User: The target is a host cell division inhibitor Icd-like protein from Erwiniaceae, and the binder is a nanobody.

Target: MKMTQCKKHSLYVWRFGTTRIDDERETIKPQTVIAHTEHEARSSLDDYICYFAGKRPASPAEISTYQ

Starting design: QVQLVESGGGLVQPGGSLRLSCVASGFTDRPLAMNWFRQAPGKEREFVAGVNWYSGTTYYADSVKGRFTVSRDDAKNTVYLQMNSLKPEDTGVYYCKRFSEGGFDVLWGQGTQVTVSS

Predicted starting complex, target first:
């Protein structure tokens, strides 16, 4: 991320109830994603319809492993 | 009042094309996704194509890949299904479905009939 052109965001663990976009049974399963923003988090699960279920700040251990 | 209205169906010969529209009205939130389904007589409704509203990524059933294209117009709250190289097995009633954060939705349109026959 270029510091001069981007707004910096805290890192969160995002929780969703998810179903695959093409799943005709629409089974809901939980998933979590570590991301700076909701848009980033939802975009990383683009095969899924994501129902927001919460977020929390990422722990130091989670931050250290985030790519 | 919220509603979904499909249109653009009709009778077409094999190899022909149709463009379906699904207009959403009365909604105050952004959709999570909008999908097209179809149902032929005596069969269960099946997924055809869809779009994830956050990523813009489109998805297709194997039976329609390369022939159908989903697109959207955010300003008009409309999703489209361009259907090319139509086959008799594409015959059925086509429905759109809107997925909403608060709705868990089962909101379907009334459907539009597509008939592919010589």
């Amino acid at each position: 991320m270029k510091m001069t052109q981007c707004k910096k965001h805290s890192l969160y663990v995002w929780r969703f109830g998810t179903t695959r976009i093409d799943d005709e049974r629409e089974t809901i399963k939980p998933q979590t994603v570590i991301a700076h923003t909701e848009h980033e988090a939802r975009s990383s699960l683009d095969d899924y319809i994501c129902y927001f279920a919460g977020k929390r700040p990422a722990s130091p251990a989670e931050i250290s492993t985030y790519q | 009042q919220v509603q979904l209205v499909e249109s653009g169906g009709g009778l077409v010969q094999p190899g022909g094309s149709l463009r379906l529209s699904c207009v959403a009205s009365g909604f105050t939130d952004r959709p999570l996704a909008m999908n097209w389904f179809r149902q032929a007589p005596g069969k269960e409704r099946e997924f055809v194509a869809g779009v994830n509203w956050y990523s813009g990524t489109t998805y297709y059933a194997d039976s329609v890949k390369g022939r159908f294209t989903v697109s959207r117009d955010d300003a008009k709250n409309t999703v489209y299904l361009q259907m090319n190289s139509l086959k008799p097995e594409d015959t059925g009633v086509y429905y759109c479905k809107r997925f909403s954060e608060g709705g868990f939705d089962v909101l379907w349109g009334q459907g539009t009939q597509v008939t592919v026959s010589s």

How does this design sit on the target?

Reply: With each chain numbered sequentially, binder L32 and A33 in CDR1 cover target I21, I49 and Y51. CDR2 hydrogen-bonds around target D46 and D47, while in CDR3, K97 and E101 form salt bridges with target E26 and R42, respectively. All structures and outcomes here are model predictions, so experiments might disagree.

User: What happens with L32R and N52Q in the binder?

Reply: Computed binding goes down. L32 rests against target I49 and Y51, and N52 hydrogen-bonds to the backbone of target D46 and Y48. Adding charge to one and length to the other may spoil those fits, but the candidate has no reliable placement to show it.

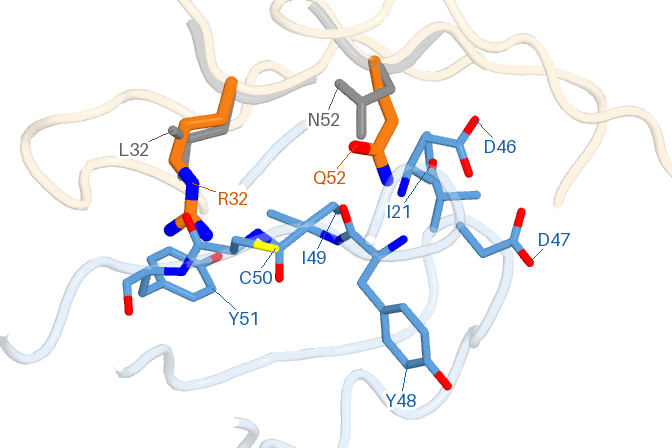
L32R and N52Q overlaid on the earlier pose near target D46, Y48, I49 and Y51, with old side chains gray, new ones orange and target residues blue. The close-ups each come from a single predicted structure, whose polar contacts are dashed; the text goes by what most predictions agree on, which may be fewer bonds.

User: What about L32V with F99L?

Reply: This candidate underperforms the start in silico. Both edits shrink side chains that lie against target I49, perhaps leaving it less covered, though the new binding geometry is uncertain.

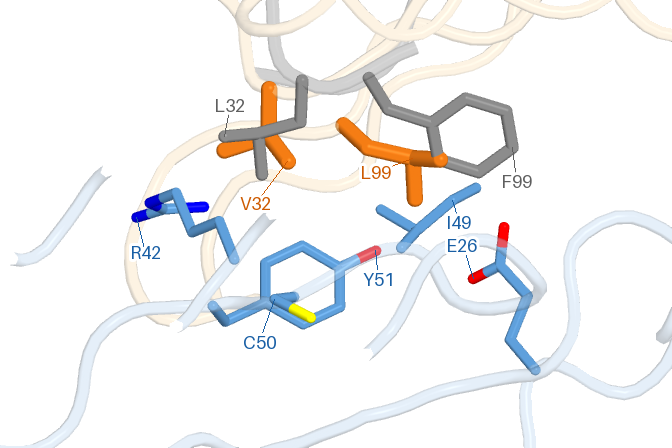
L32V and F99L beside target E26, I49 and Y51.

User: And F99N alone?

Reply: The modelled interface improves, making this the running best. F99 leans on target E26 and I49; asparagine keeps the I49 contact and hydrogen-bonds to target E26 and Y51, so a small amide seems to suit these polar neighbours. Elsewhere, target E24 shifts from binder F47 to F37 and R45, and binder Y54 gains a bond to the backbone of target H39.

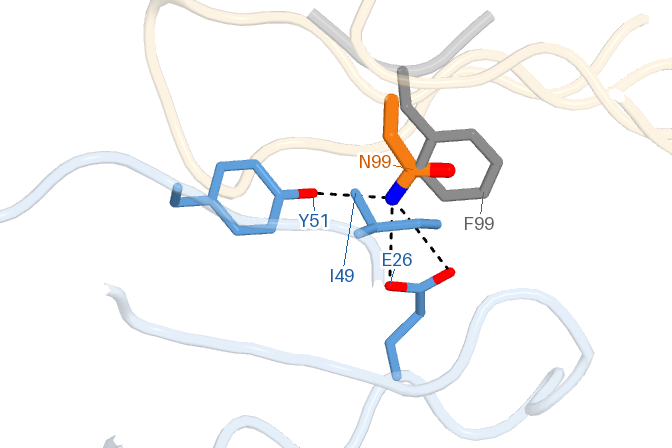
F99N among target E26, I49 and Y51.

User: Building on that, how do S55R and Y59N fare?

Reply: Computed binding drops sharply. In the running best, S55 and Y59 both hydrogen-bond to target D46, and the tyrosine lies against target I21 and D47. Losing the ring or crowding the loop could be responsible, but the candidate cannot be placed with confidence.

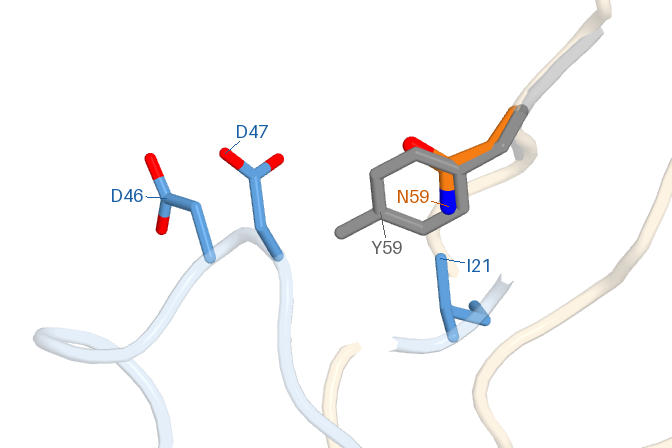
Y59N near target I21, D46 and D47.

User: What do N35V and F104Y do?

Reply: Together they outperform the running best in silico, and both are carried forward. Position 35 trades a hydrogen bond to the backbone of target I21 for nonpolar packing on that residue. Y104 keeps the phenylalanine's contact with target I28, though here not with Y51. Valine is a natural partner for isoleucine, but either edit could supply the gain.

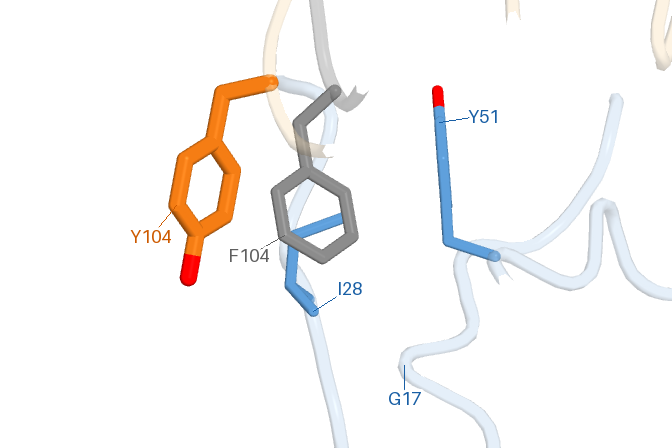
F104Y with target G17, I28 and Y51.

User: How about A33D and Y59E?

Reply: This is expected to be a much weaker binder. A33 sits on target I49, and Y59 against target I21, D46 and D47. No dependable pose emerges, but carboxylates are plausibly unwelcome on a surface that is partly hydrophobic and partly acidic.

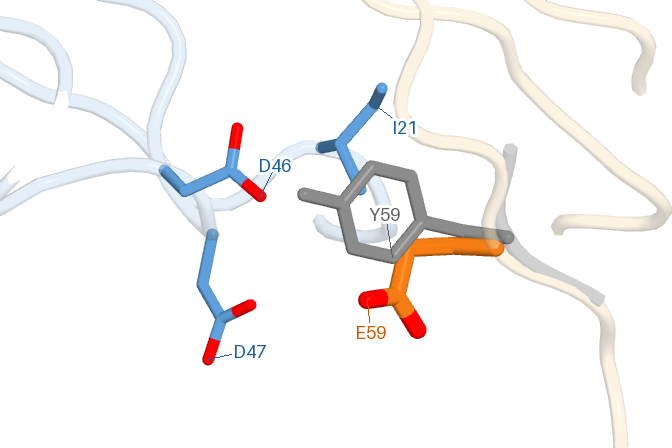
Y59E superimposed on the earlier pose beside target I21, D46 and D47.

User: What does Y59H give?

Reply: Computed binding goes up, and H59 joins the running best. Like tyrosine, histidine contacts target I21 and D47 and bonds to the D46 backbone, although the bond to the D46 side chain disappears. The smaller ring may fit more comfortably; the contacts alone don't explain the gain.

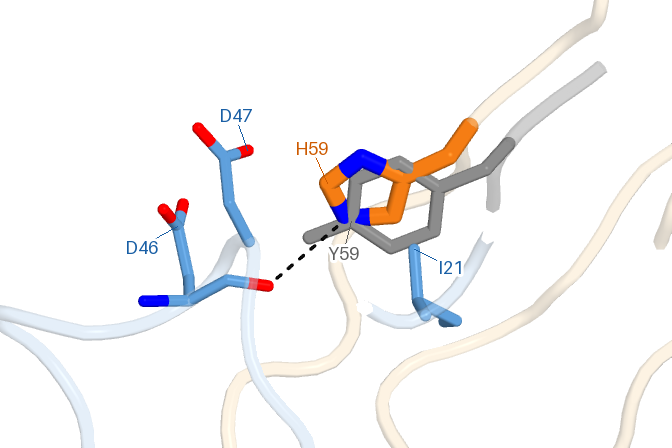
Y59H alongside target I21, D46 and D47.

User: And K97Y with N99L?

Reply: The modelled interface deteriorates badly. Tyrosine cannot reproduce K97's salt bridge with target E26, and leucine cannot make N99's hydrogen bonds to target E26 and Y51. Depriving E26 of these partners is a likely cause, although the new contacts are unresolved.

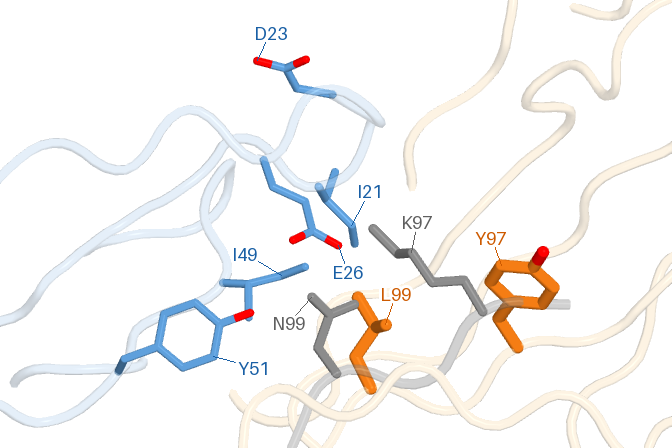
K97Y and N99L near target E26, I49 and Y51.

User: What is the effect of G50R?

Reply: It underperforms by a wide margin in silico. G50 only grazes target I21, and the arginine candidate has no trustworthy pose. Glycine may be leaving room that the target needs.

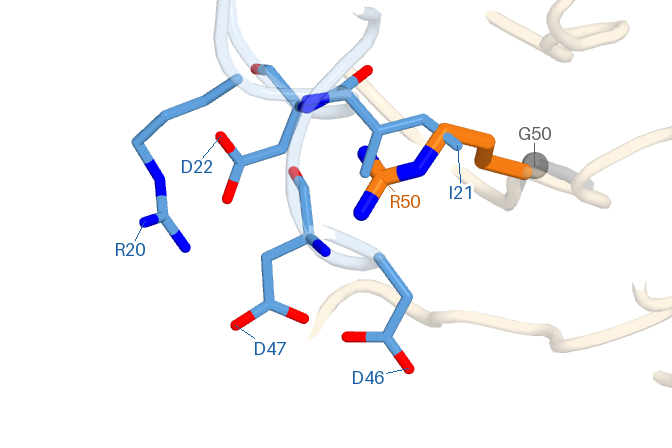
G50R laid over the earlier pose, with target R20, I21, D22, D46 and D47.

User: How do Y54E and D105E compare?

Reply: This candidate is expected to be a stronger binder and becomes the running best. E54 stays against target H39 and R42, but bonds to the H39 side chain where tyrosine bonds to its backbone. E105 brushes target Y51, whereas D105 has no consistent contact. Binder F47, N52 and S55 also gain packing on target I21, D46 and S43, respectively. An acid near target R42 makes electrostatic sense, though the pair leaves the credit unassigned.

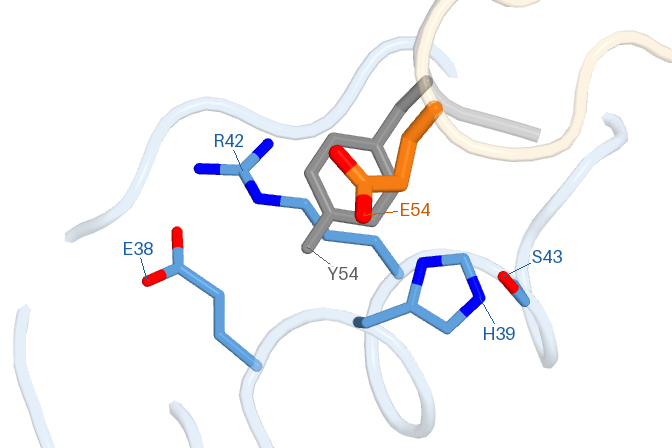
Y54E beside target E38, H39, R42 and S43.

User: What about G103N?

Reply: Computed binding is essentially unchanged, so the running best keeps G103. Neither residue makes lasting contact with the target, which probably explains the indifference.

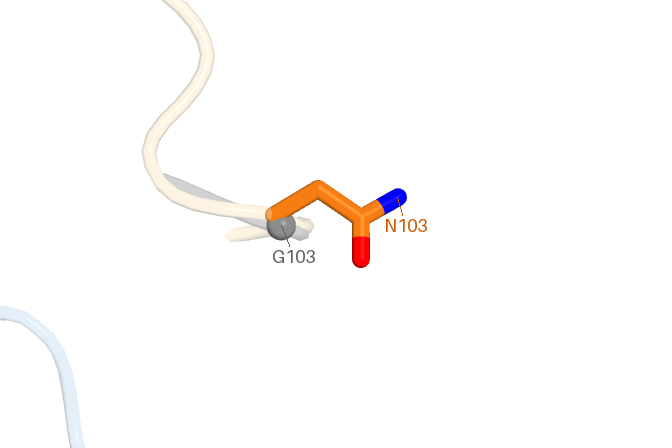
G103N, with no target residue near enough to draw.

User: And G50S?

Reply: Computed binding falls steeply. Serine presses on target I21, which glycine only skims. Binder V35 loses its contact with that residue, S55 leaves target S43, and H59 swaps its bond to the target D46 backbone for one to D47. Together with G50R, this suggests that even a small side chain here pushes the surrounding contacts out of place.

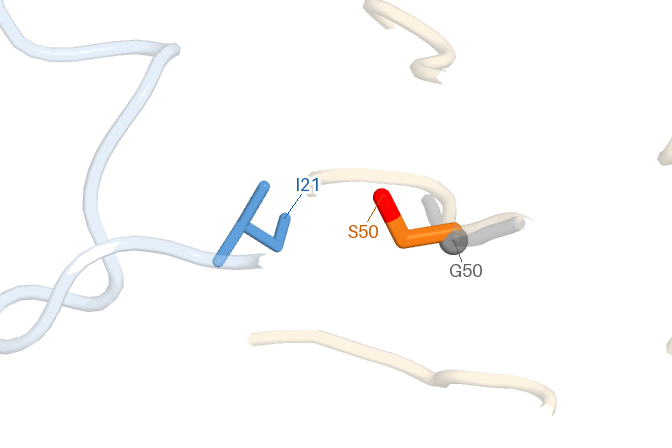
G50S next to target I21.

User: What happens with H59Y at this point?

Reply: The reversal underperforms heavily in silico. Tyrosine retains histidine's contacts and adds hydrogen bonds to target D46 and D47, yet binder F47, S55 and E101 lose packing on target I21, S43 and F52, respectively. The larger ring may win local bonds at the expense of the wider fit.

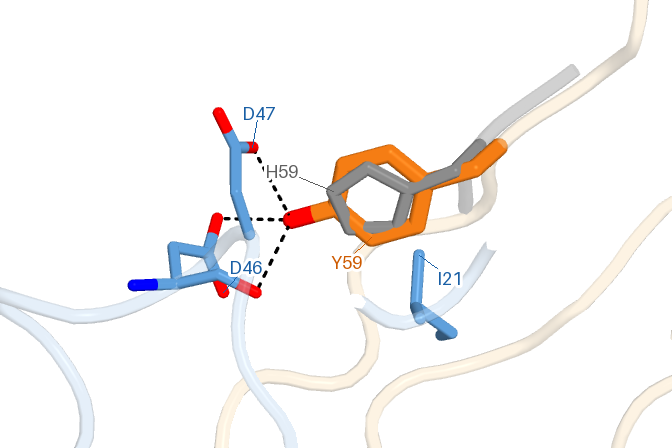
H59Y with target I21, D46 and D47.

User: How does V51M with E54K do?

Reply: The modelled interface deteriorates. Either residue at 51 hardly reaches target I21. K54 finds a salt bridge with target E38, but gives up the H39 bond and puts positive charge near target R42. Packing on target D46, S43 and Y51 also thins. Repulsion may contribute, although an effect of methionine cannot be excluded.

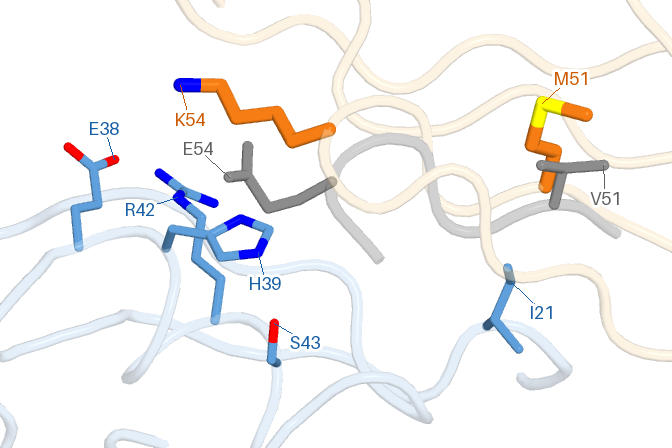
V51M and E54K with target I21, E38, H39 and R42.

User: What about K97R and V106A?

Reply: The candidate performs about equally in silico, and neither edit is kept. R97 preserves the salt bridge to target E26 and adds bonds to the backbone of target I21 and D23, while binder R45 pairs with target E24. However, alanine largely loses valine's contact with target E26, and binder F47 and E101 lose packing. Gains and losses may cancel.

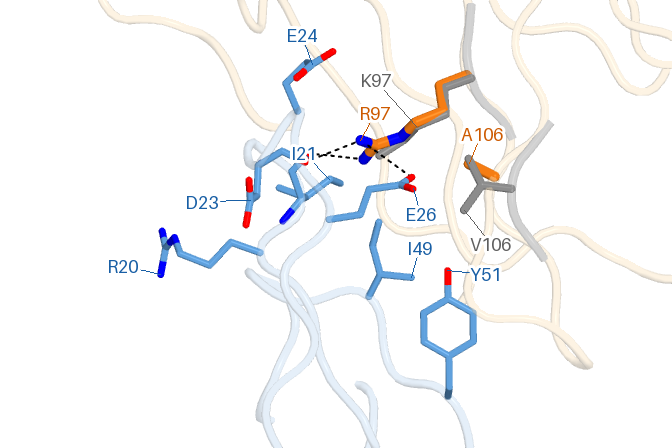
K97R and V106A around target I21, D23, E24 and E26.

User: And L32Q?

Reply: A weaker binder is expected. Glutamine keeps leucine's contact with target I49 and bonds to target R42 and the C50 backbone, but leaves Y51. Binder E101 meanwhile loses its salt bridge with target R42 and its packing on Y51, so the new bonds seem to displace more useful interactions.

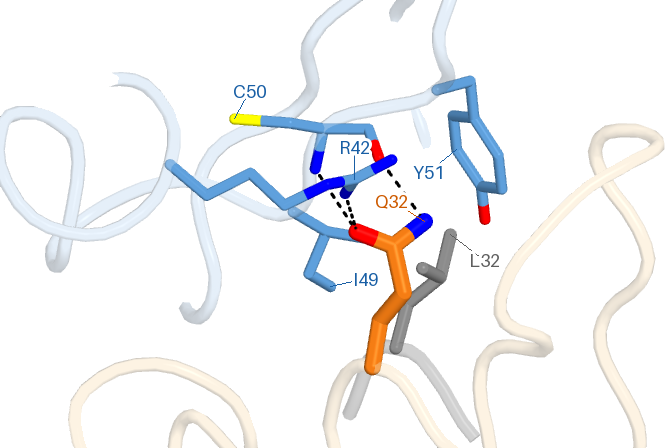
L32Q among target R42, I49, C50 and Y51.

User: Which design comes out best overall?

Reply: The one carrying N35V, Y54E, Y59H, F99N, F104Y and D105E. It far outperforms the start in silico, and its interface is predicted with confidence.

Final design: QVQLVESGGGLVQPGGSLRLSCVASGFTDRPLAMVWFRQAPGKEREFVAGVNWESGTTHYADSVKGRFTVSRDDAKNTVYLQMNSLKPEDTGVYYCKRNSEGGYEVLWGQGTQVTVSS

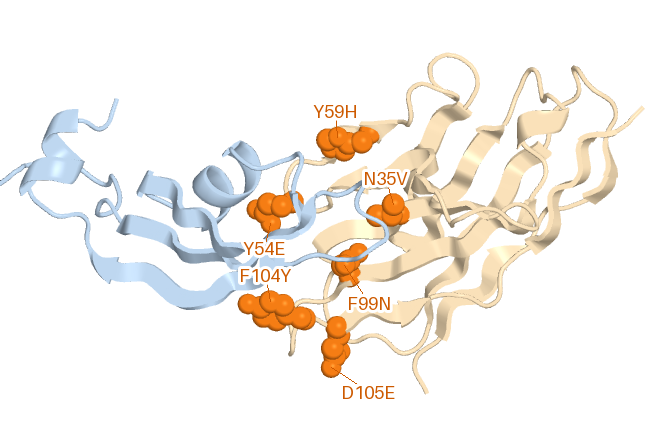
The final complex, with the target pale blue, the binder pale orange and side chains that differ from the start as orange spheres.

User: What does this target want from a binder?

Reply: The predictions favor snug nonpolar cover for its hydrophobic residues: binder L32 and A33 on target I49, V35 and F47 on target I21, and Y104 on target I28 and Y51. Near target I21, they prefer glycine at binder position 50 and histidine over tyrosine at 59.

Around that core, they favor matched polar partners. Target E26 takes a positive side chain at binder 97 and an amide at 99. Target D46 takes hydrogen bonds from binder N52 and T57, and the patch at target H39 and R42 accommodates the binder's acidic E54 and E101. Several of these preferences rest on paired edits or on contacts alone.

The predictions argue against a side chain at binder 50 or a polar one at 32 and, less certainly, against acids at 33 and 59 or positive charge at 54. They also disfavor extra hydrogen bonds that come at the cost of neighbouring packing.